Substitutions in an antibody Fv designed against a Mediator subunit

The target is a Mediator of RNA polymerase II transcription subunit from Arabidopsis thaliana, possibly a single domain of it: MENENGDDWREEVFQKLRSMRERYLPHVTDVYQRLADKLNHEESLPQQQRSKHFDKFQSMKTNIEQLIQVLSLRKRNIMPILKDCRWDYYEKRIIYFLITLRTGWEDSTAKAASRSVS

The starting Fv, numbered sequentially along each chain, is: VH: EVQLQQPGPVLVKPGASVRMSCKASGYTFTEYSMNWVKQSHGKSLEWIGIINPKNGNTKYNQKFKGKATLTVDTSSSTAYMELNSLTSEDSAVYYCTRLFNLFSSENGDDYWGQGTSVTVSS VL: DVVLTQTPLSLPVNIGDQASISCKSTKSLVNFLDHNSLDWYLQKPGQSPQLLIYLASNRYSGVPDRFSGSGSGTDFTLKISRVEAEDLGVYYCFQNYNLPTFGSGTKLEIK

Backbone model:
């Protein structure tokens, strides 16, 4: 009831998240799947054979899982702590994150296909 | 009002299996995952695993893989946990709970059952 | 797995004392939205655990303001400014940043 006295802030947050979901979720899901596949392979190895960056990539996977959950929030599950969240700031972080990861993967394959399309 | 109803104490023999229930009411059962937590006497709480009632997907604490099996019956809004090959180390109180989660909890709420005490007889 | 280590494990106090409980994580609990995914629970004698503090510093509804949480990253603290009898029990830190884990527990008891 308190949240209904002025504005429906949950609806405002929900609409922002829906816009971000429509723009970024397919790309975030693609990055997630590639990272999960890489990490599943390394998890089958003895711990001493894993990359020294394994823990960093595992943390990135956890962050991407949480991002997918954020983008998929139902209106009723948007807690008050998210009311004043800096969504424009986090949107820029999503974009930077996606560019960085896609550039890294595409660079590893780009020498073979660098002139295919522009 | 959200309630998670668990049965009272059970006494079981070593080597047997036990299946305990957690009946949910006051909310739409399929919209929230159910967690299970073990509390042994004199020991801290241990997370056992989680089940998504919508699709039956589970994740387990590695310590409990092979020991615990989580299932749901959506028609009765009931979650189940089965413990197999019981030993005295399985004697504990077992809670079902909707643990706090920033992205699935409403208004910071979490809900716990009252716990089922399992005693494995010697 | 994320391991949460609480100190002390037992904290005897007099009524009115300040109490302080530490929780240290083996991994950072800062999520993508810069929230610290560390919660505090109290289990009073004979009861199920109950949420006190969520996301390091936010009091759950109905929790007295003598409870406060602080910290970030890997180091977190729960403070009780003036302990009352109803505060007795076992305090657990909890994280759900990765697969959920509980701290070892701190028993708050009267001297």

Nothing here has been made or tested; all structures and binding effects are predictions.

Light Tyr97 hydrogen-bonds to target Asn63 and rests against Gln66. Is light Tyr97→Thr predicted to improve on the template, the best design so far? No, it is a step backward. The variant has no reliable modelled placement, so its contacts are unknown, but threonine may be too short to replace the ring.

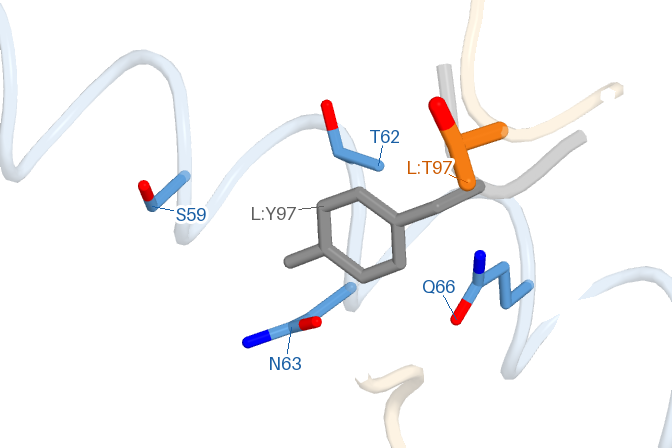
Light Tyr97→Thr near target Thr62, Asn63 and Gln66, with the old side chain gray, the new one orange and target residues blue. Dashes in these pictures mark polar contacts in a single prediction; the text counts only contacts that most of the models share.

The next step is heavy Asn101→Ser/light Tyr97→Phe/light Asn98→Tyr. Besides Tyr97's contacts, heavy Asn101 grazes target Gln69 and light Asn98 grazes Thr62. Is predicted binding tighter or looser? Tighter, and this becomes the template. Phe97 lies against target Thr62, Asn63 and Gln66, Tyr98 brushes Ser59 and Thr62, and Ser101 makes no lasting contact. Heavy Ser104 loses its backbone bond to target Asn77. Aromatic coverage of the helix may help, but no single substitution can be credited.

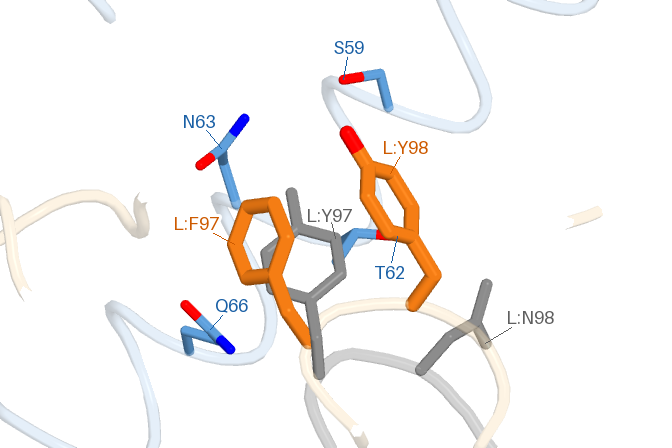
Light Tyr97→Phe/Asn98→Tyr beside target Ser59, Thr62, Asn63 and Gln66.

Light Leu33, in CDR-L1, sits against target Trp87 and Tyr90, its backbone hydrogen-bonded to Tyr90. Does light Leu33→Phe make a better predicted binder? No, a much poorer one. Phenylalanine keeps these contacts and adds target Val70, so the contacts alone do not explain the drop. Perhaps the rigid ring crowds a space that leucine fits.

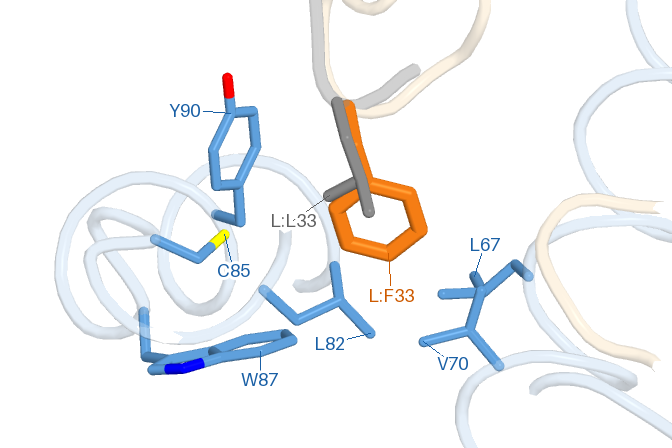
Light Leu33→Phe among target Val70, Trp87 and Tyr90.

Light Asp34 forms a salt bridge with target Arg93 and both touches and hydrogen-bonds to Tyr90. Is modelled binding preserved with light Asp34→Tyr? No, it is reduced. Tyrosine leans on target Tyr89 and hydrogen-bonds to it and Arg93, while light Tyr98 settles against target Ser59. These neutral contacts probably cannot repay the lost charge pair and hold on Tyr90.

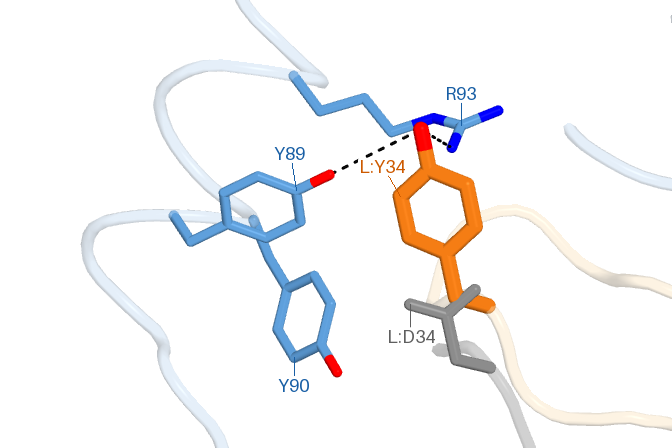
Light Asp34→Tyr with target Tyr89, Tyr90 and Arg93.

Heavy Ser104, in CDR-H3, has no persistent target contact in the template. Is heavy Ser104→Lys a predicted improvement? No, the two are roughly equal, and serine stays. Lysine finds no steady partner either, suggesting that its charge is left in solvent.

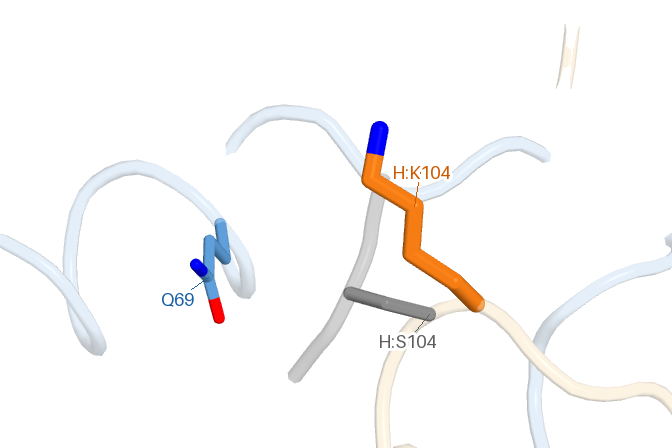
Heavy Ser104→Lys near target Gln69.

Light His35 only skims target Ile81 and Leu82. Should light His35→Phe bind more tightly or more loosely in the model? More tightly, so it joins the template. Phenylalanine packs against both residues, whose hydrocarbon side chains likely favor it over polar histidine. The heavy chain also adjusts: Ser104 meets target Gln69, and Ser105 hydrogen-bonds to Asn77 and the Arg74 backbone. Meanwhile heavy Glu31, Phe100 and Phe103 let go of target Arg74, Met79 and Gln69, respectively.

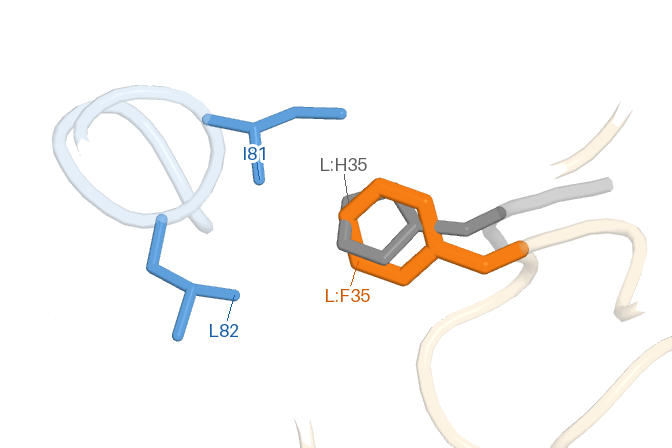
Light His35→Phe beside target Ile81 and Leu82.

Heavy Leu102 contacts target Met79 and Ile81. Is the heavy Leu102→Val version expected to be a better binder? Yes, and it is carried forward. Valine lies against target Ile81 and Leu82, heavy Phe100 regains target Met79, and heavy Ser105 reaches target Leu73. The smaller side chain plausibly lets CDR-H3 seat more snugly.

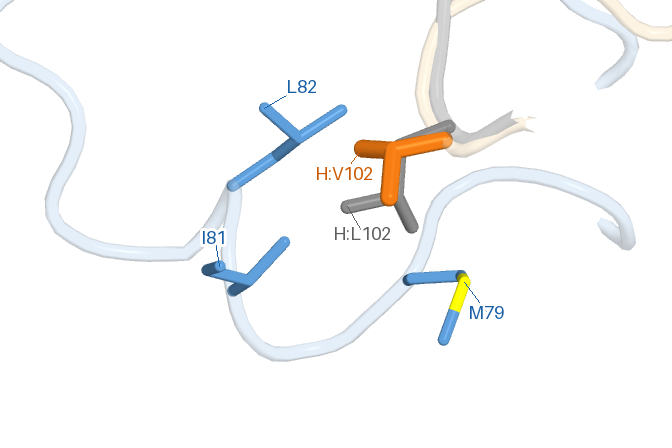
Heavy Leu102→Val with target Met79, Ile81 and Leu82.

Heavy Phe100 covers target Met79, heavy Phe103 touches target Gln66 and Val70 with a backbone-to-backbone bond to the latter, and light Asp34 holds target Tyr90 and Arg93. Does predicted binding survive heavy Phe100→Asp/heavy Phe103→Arg/light Asp34→Asn? No, it falls sharply, and the Fv cannot be placed with confidence. Putting charges against nonpolar surface and neutralizing a salt bridge could each hurt, but their shares cannot be separated.

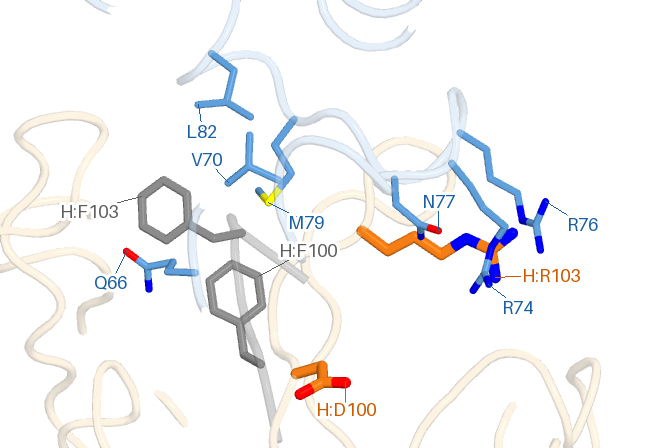
Heavy Phe100→Asp/Phe103→Arg, overlaid on the template's pose, near target Gln66, Val70 and Met79.

Light Leu33 still rests on target Trp87 and Tyr90. Is light Leu33→Asn computed to be an improvement? No, it is a large step backward. Asparagine keeps Tyr90 but loses Trp87. Nearby, light Phe32 trades target Gln66 for Arg93, light Asn31 packs against target Gln66, and light Lys27 and Tyr98 release target Gln58. Taken with the phenylalanine result, this suggests the site needs both leucine's nonpolar character and its shape.

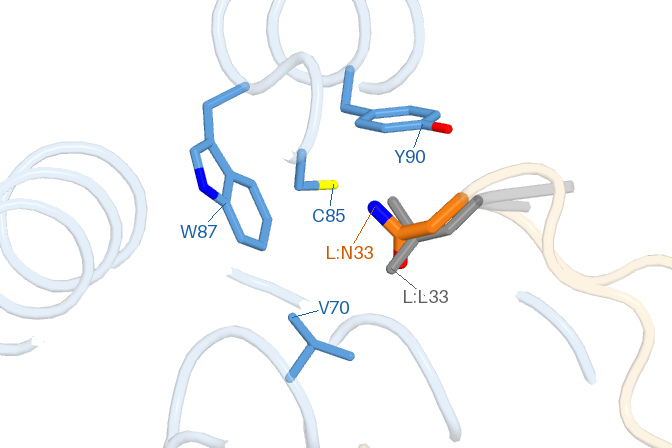
Light Leu33→Asn among target Val70, Trp87 and Tyr90.

Light Tyr98, in CDR-L3, now lies along target Gln58, Ser59 and Thr62. Is the light Tyr98→Trp variant a tighter or looser binder in the prediction? Neither; it matches the template, which keeps tyrosine. Tryptophan covers the same three residues, so its larger ring apparently finds nothing more to bury.

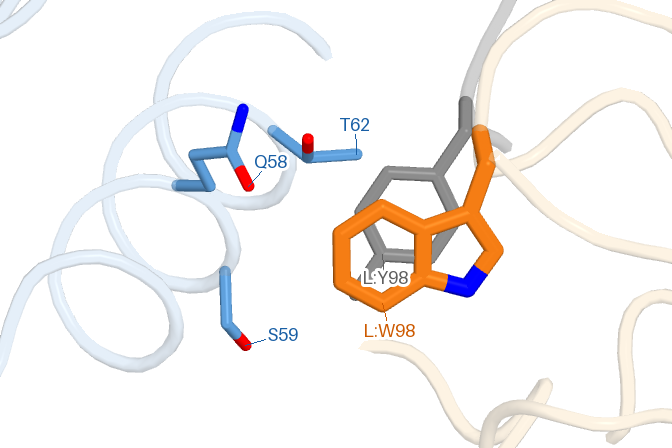
Light Tyr98→Trp along target Gln58, Ser59 and Thr62.

Heavy Tyr32, in CDR-H1, hydrogen-bonds to target Asn77. Does heavy Tyr32→Gln give a better modelled binder? No, they are on par, and tyrosine remains. Glutamine makes no consistent contact, which implies that the bond contributes little, perhaps because water can replace it.

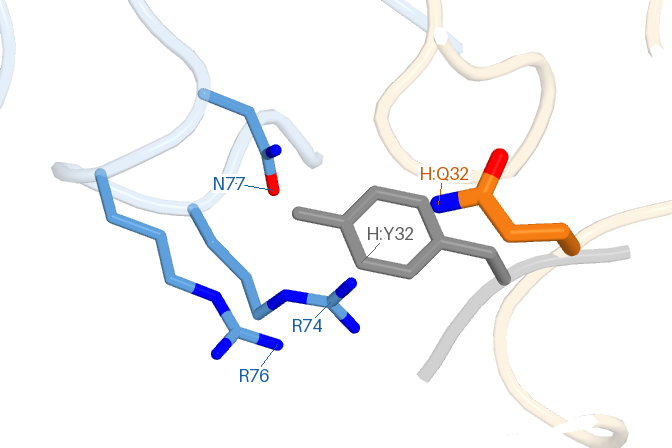
Heavy Tyr32→Gln near target Arg74, Arg76 and Asn77.

Heavy Ser104 now touches target Gln69. Is binding predicted to hold with heavy Ser104→Gln? Yes, it is essentially preserved, and the template is unchanged. Glutamine touches the same residue. As with lysine, extra length seems to bring neither gain nor strain.

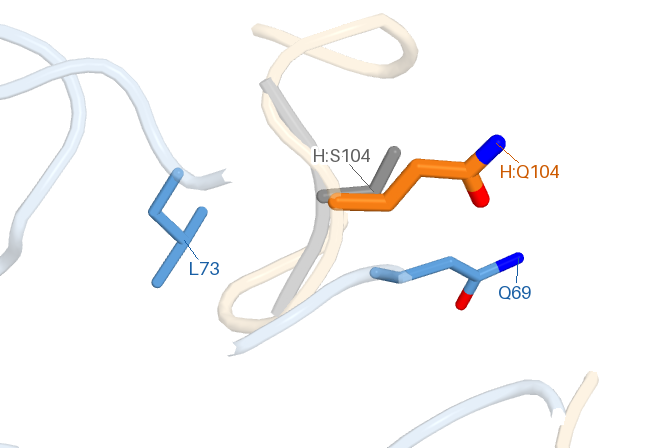
Heavy Ser104→Gln near target Gln69 and Leu73.

Heavy Val102 nestles against target Ile81 and Leu82. Is heavy Val102→Phe an improvement in the model? No, it is far worse. The ring adds target Met79, and heavy Glu31 and light Phe32 pick up target Arg74 and Arg93, respectively. However, heavy Phe103 loses its backbone bond to target Val70, and heavy Ser104 and Ser105 leave target Gln69 and Leu73. The bulk probably levers CDR-H3 away, consistent with valine outperforming leucine.

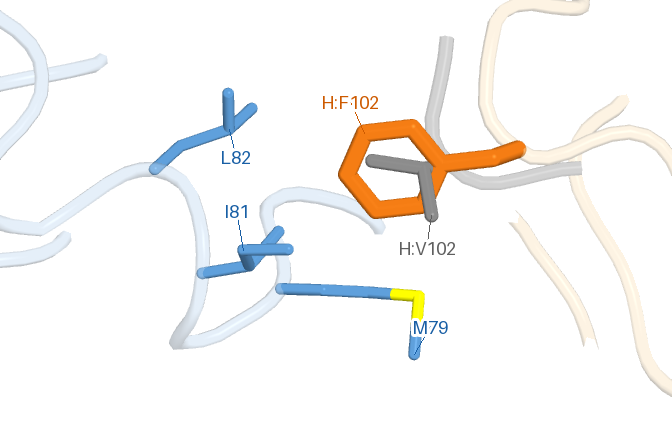
Heavy Val102→Phe with target Met79, Ile81 and Leu82.

Light Phe32 packs against target Asn63, Gln66 and Leu67, and its backbone hydrogen-bonds to Asn63. Is expected binding tighter or looser with light Phe32→His? Looser. Histidine retains only packing against Asn63. Heavy Lys59 gains a salt bridge to target Glu65, but light Lys27, light Leu33 and heavy Ser105 each lose an interaction. The smaller, polar ring is probably a poor partner for target Leu67.

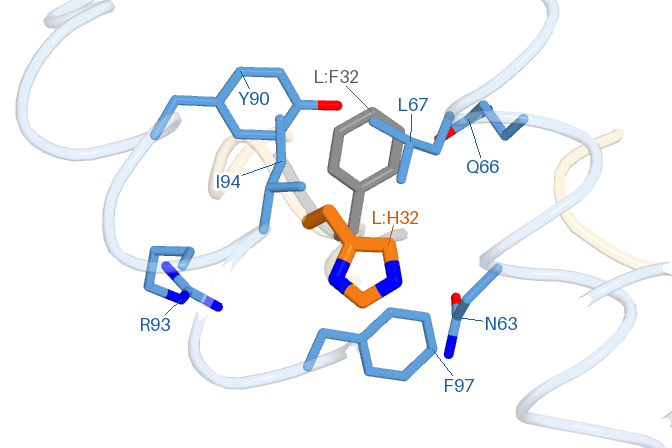
Light Phe32→His near target Asn63, Gln66 and Leu67.

The best design overall carries heavy Asn101→Ser/Leu102→Val and light His35→Phe/Tyr97→Phe/Asn98→Tyr. It is predicted to bind far better than the start, with a confidently modelled interface.

Its sequence is: VH: EVQLQQPGPVLVKPGASVRMSCKASGYTFTEYSMNWVKQSHGKSLEWIGIINPKNGNTKYNQKFKGKATLTVDTSSSTAYMELNSLTSEDSAVYYCTRLFSVFSSENGDDYWGQGTSVTVSS VL: DVVLTQTPLSLPVNIGDQASISCKSTKSLVNFLDFNSLDWYLQKPGQSPQLLIYLASNRYSGVPDRFSGSGSGTDFTLKISRVEAEDLGVYYCFQNFYLPTFGSGTKLEIK

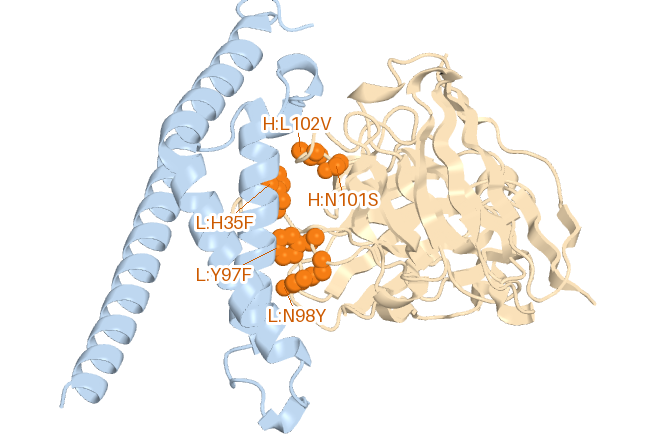
The final complex, with the target pale blue, the binder pale orange and side chains that differ from the start as orange spheres.

For this target, the predictions favor closely fitted nonpolar side chains. Target Ile81 and Leu82 suit a compact valine at heavy 102 and phenylalanine at light 35. CDR-L1 does best with phenylalanine at light 32 against target Leu67, leucine at light 33 against target Trp87 and Tyr90, and aspartate at light 34 opposite target Arg93. Rings at light 97 and 98 cover the target helix from Gln58 to Asn63. Heavy Phe100 and Phe103, on target Met79 and Val70, seem worth keeping, though neither is varied alone. Heavy 32 and 104 tolerate the polar replacements tried.

The predictions argue against phenylalanine at light 33 or heavy 102, polar replacements at light 32 or 33, a short side chain at light 97, and giving up the salt bridge to target Arg93.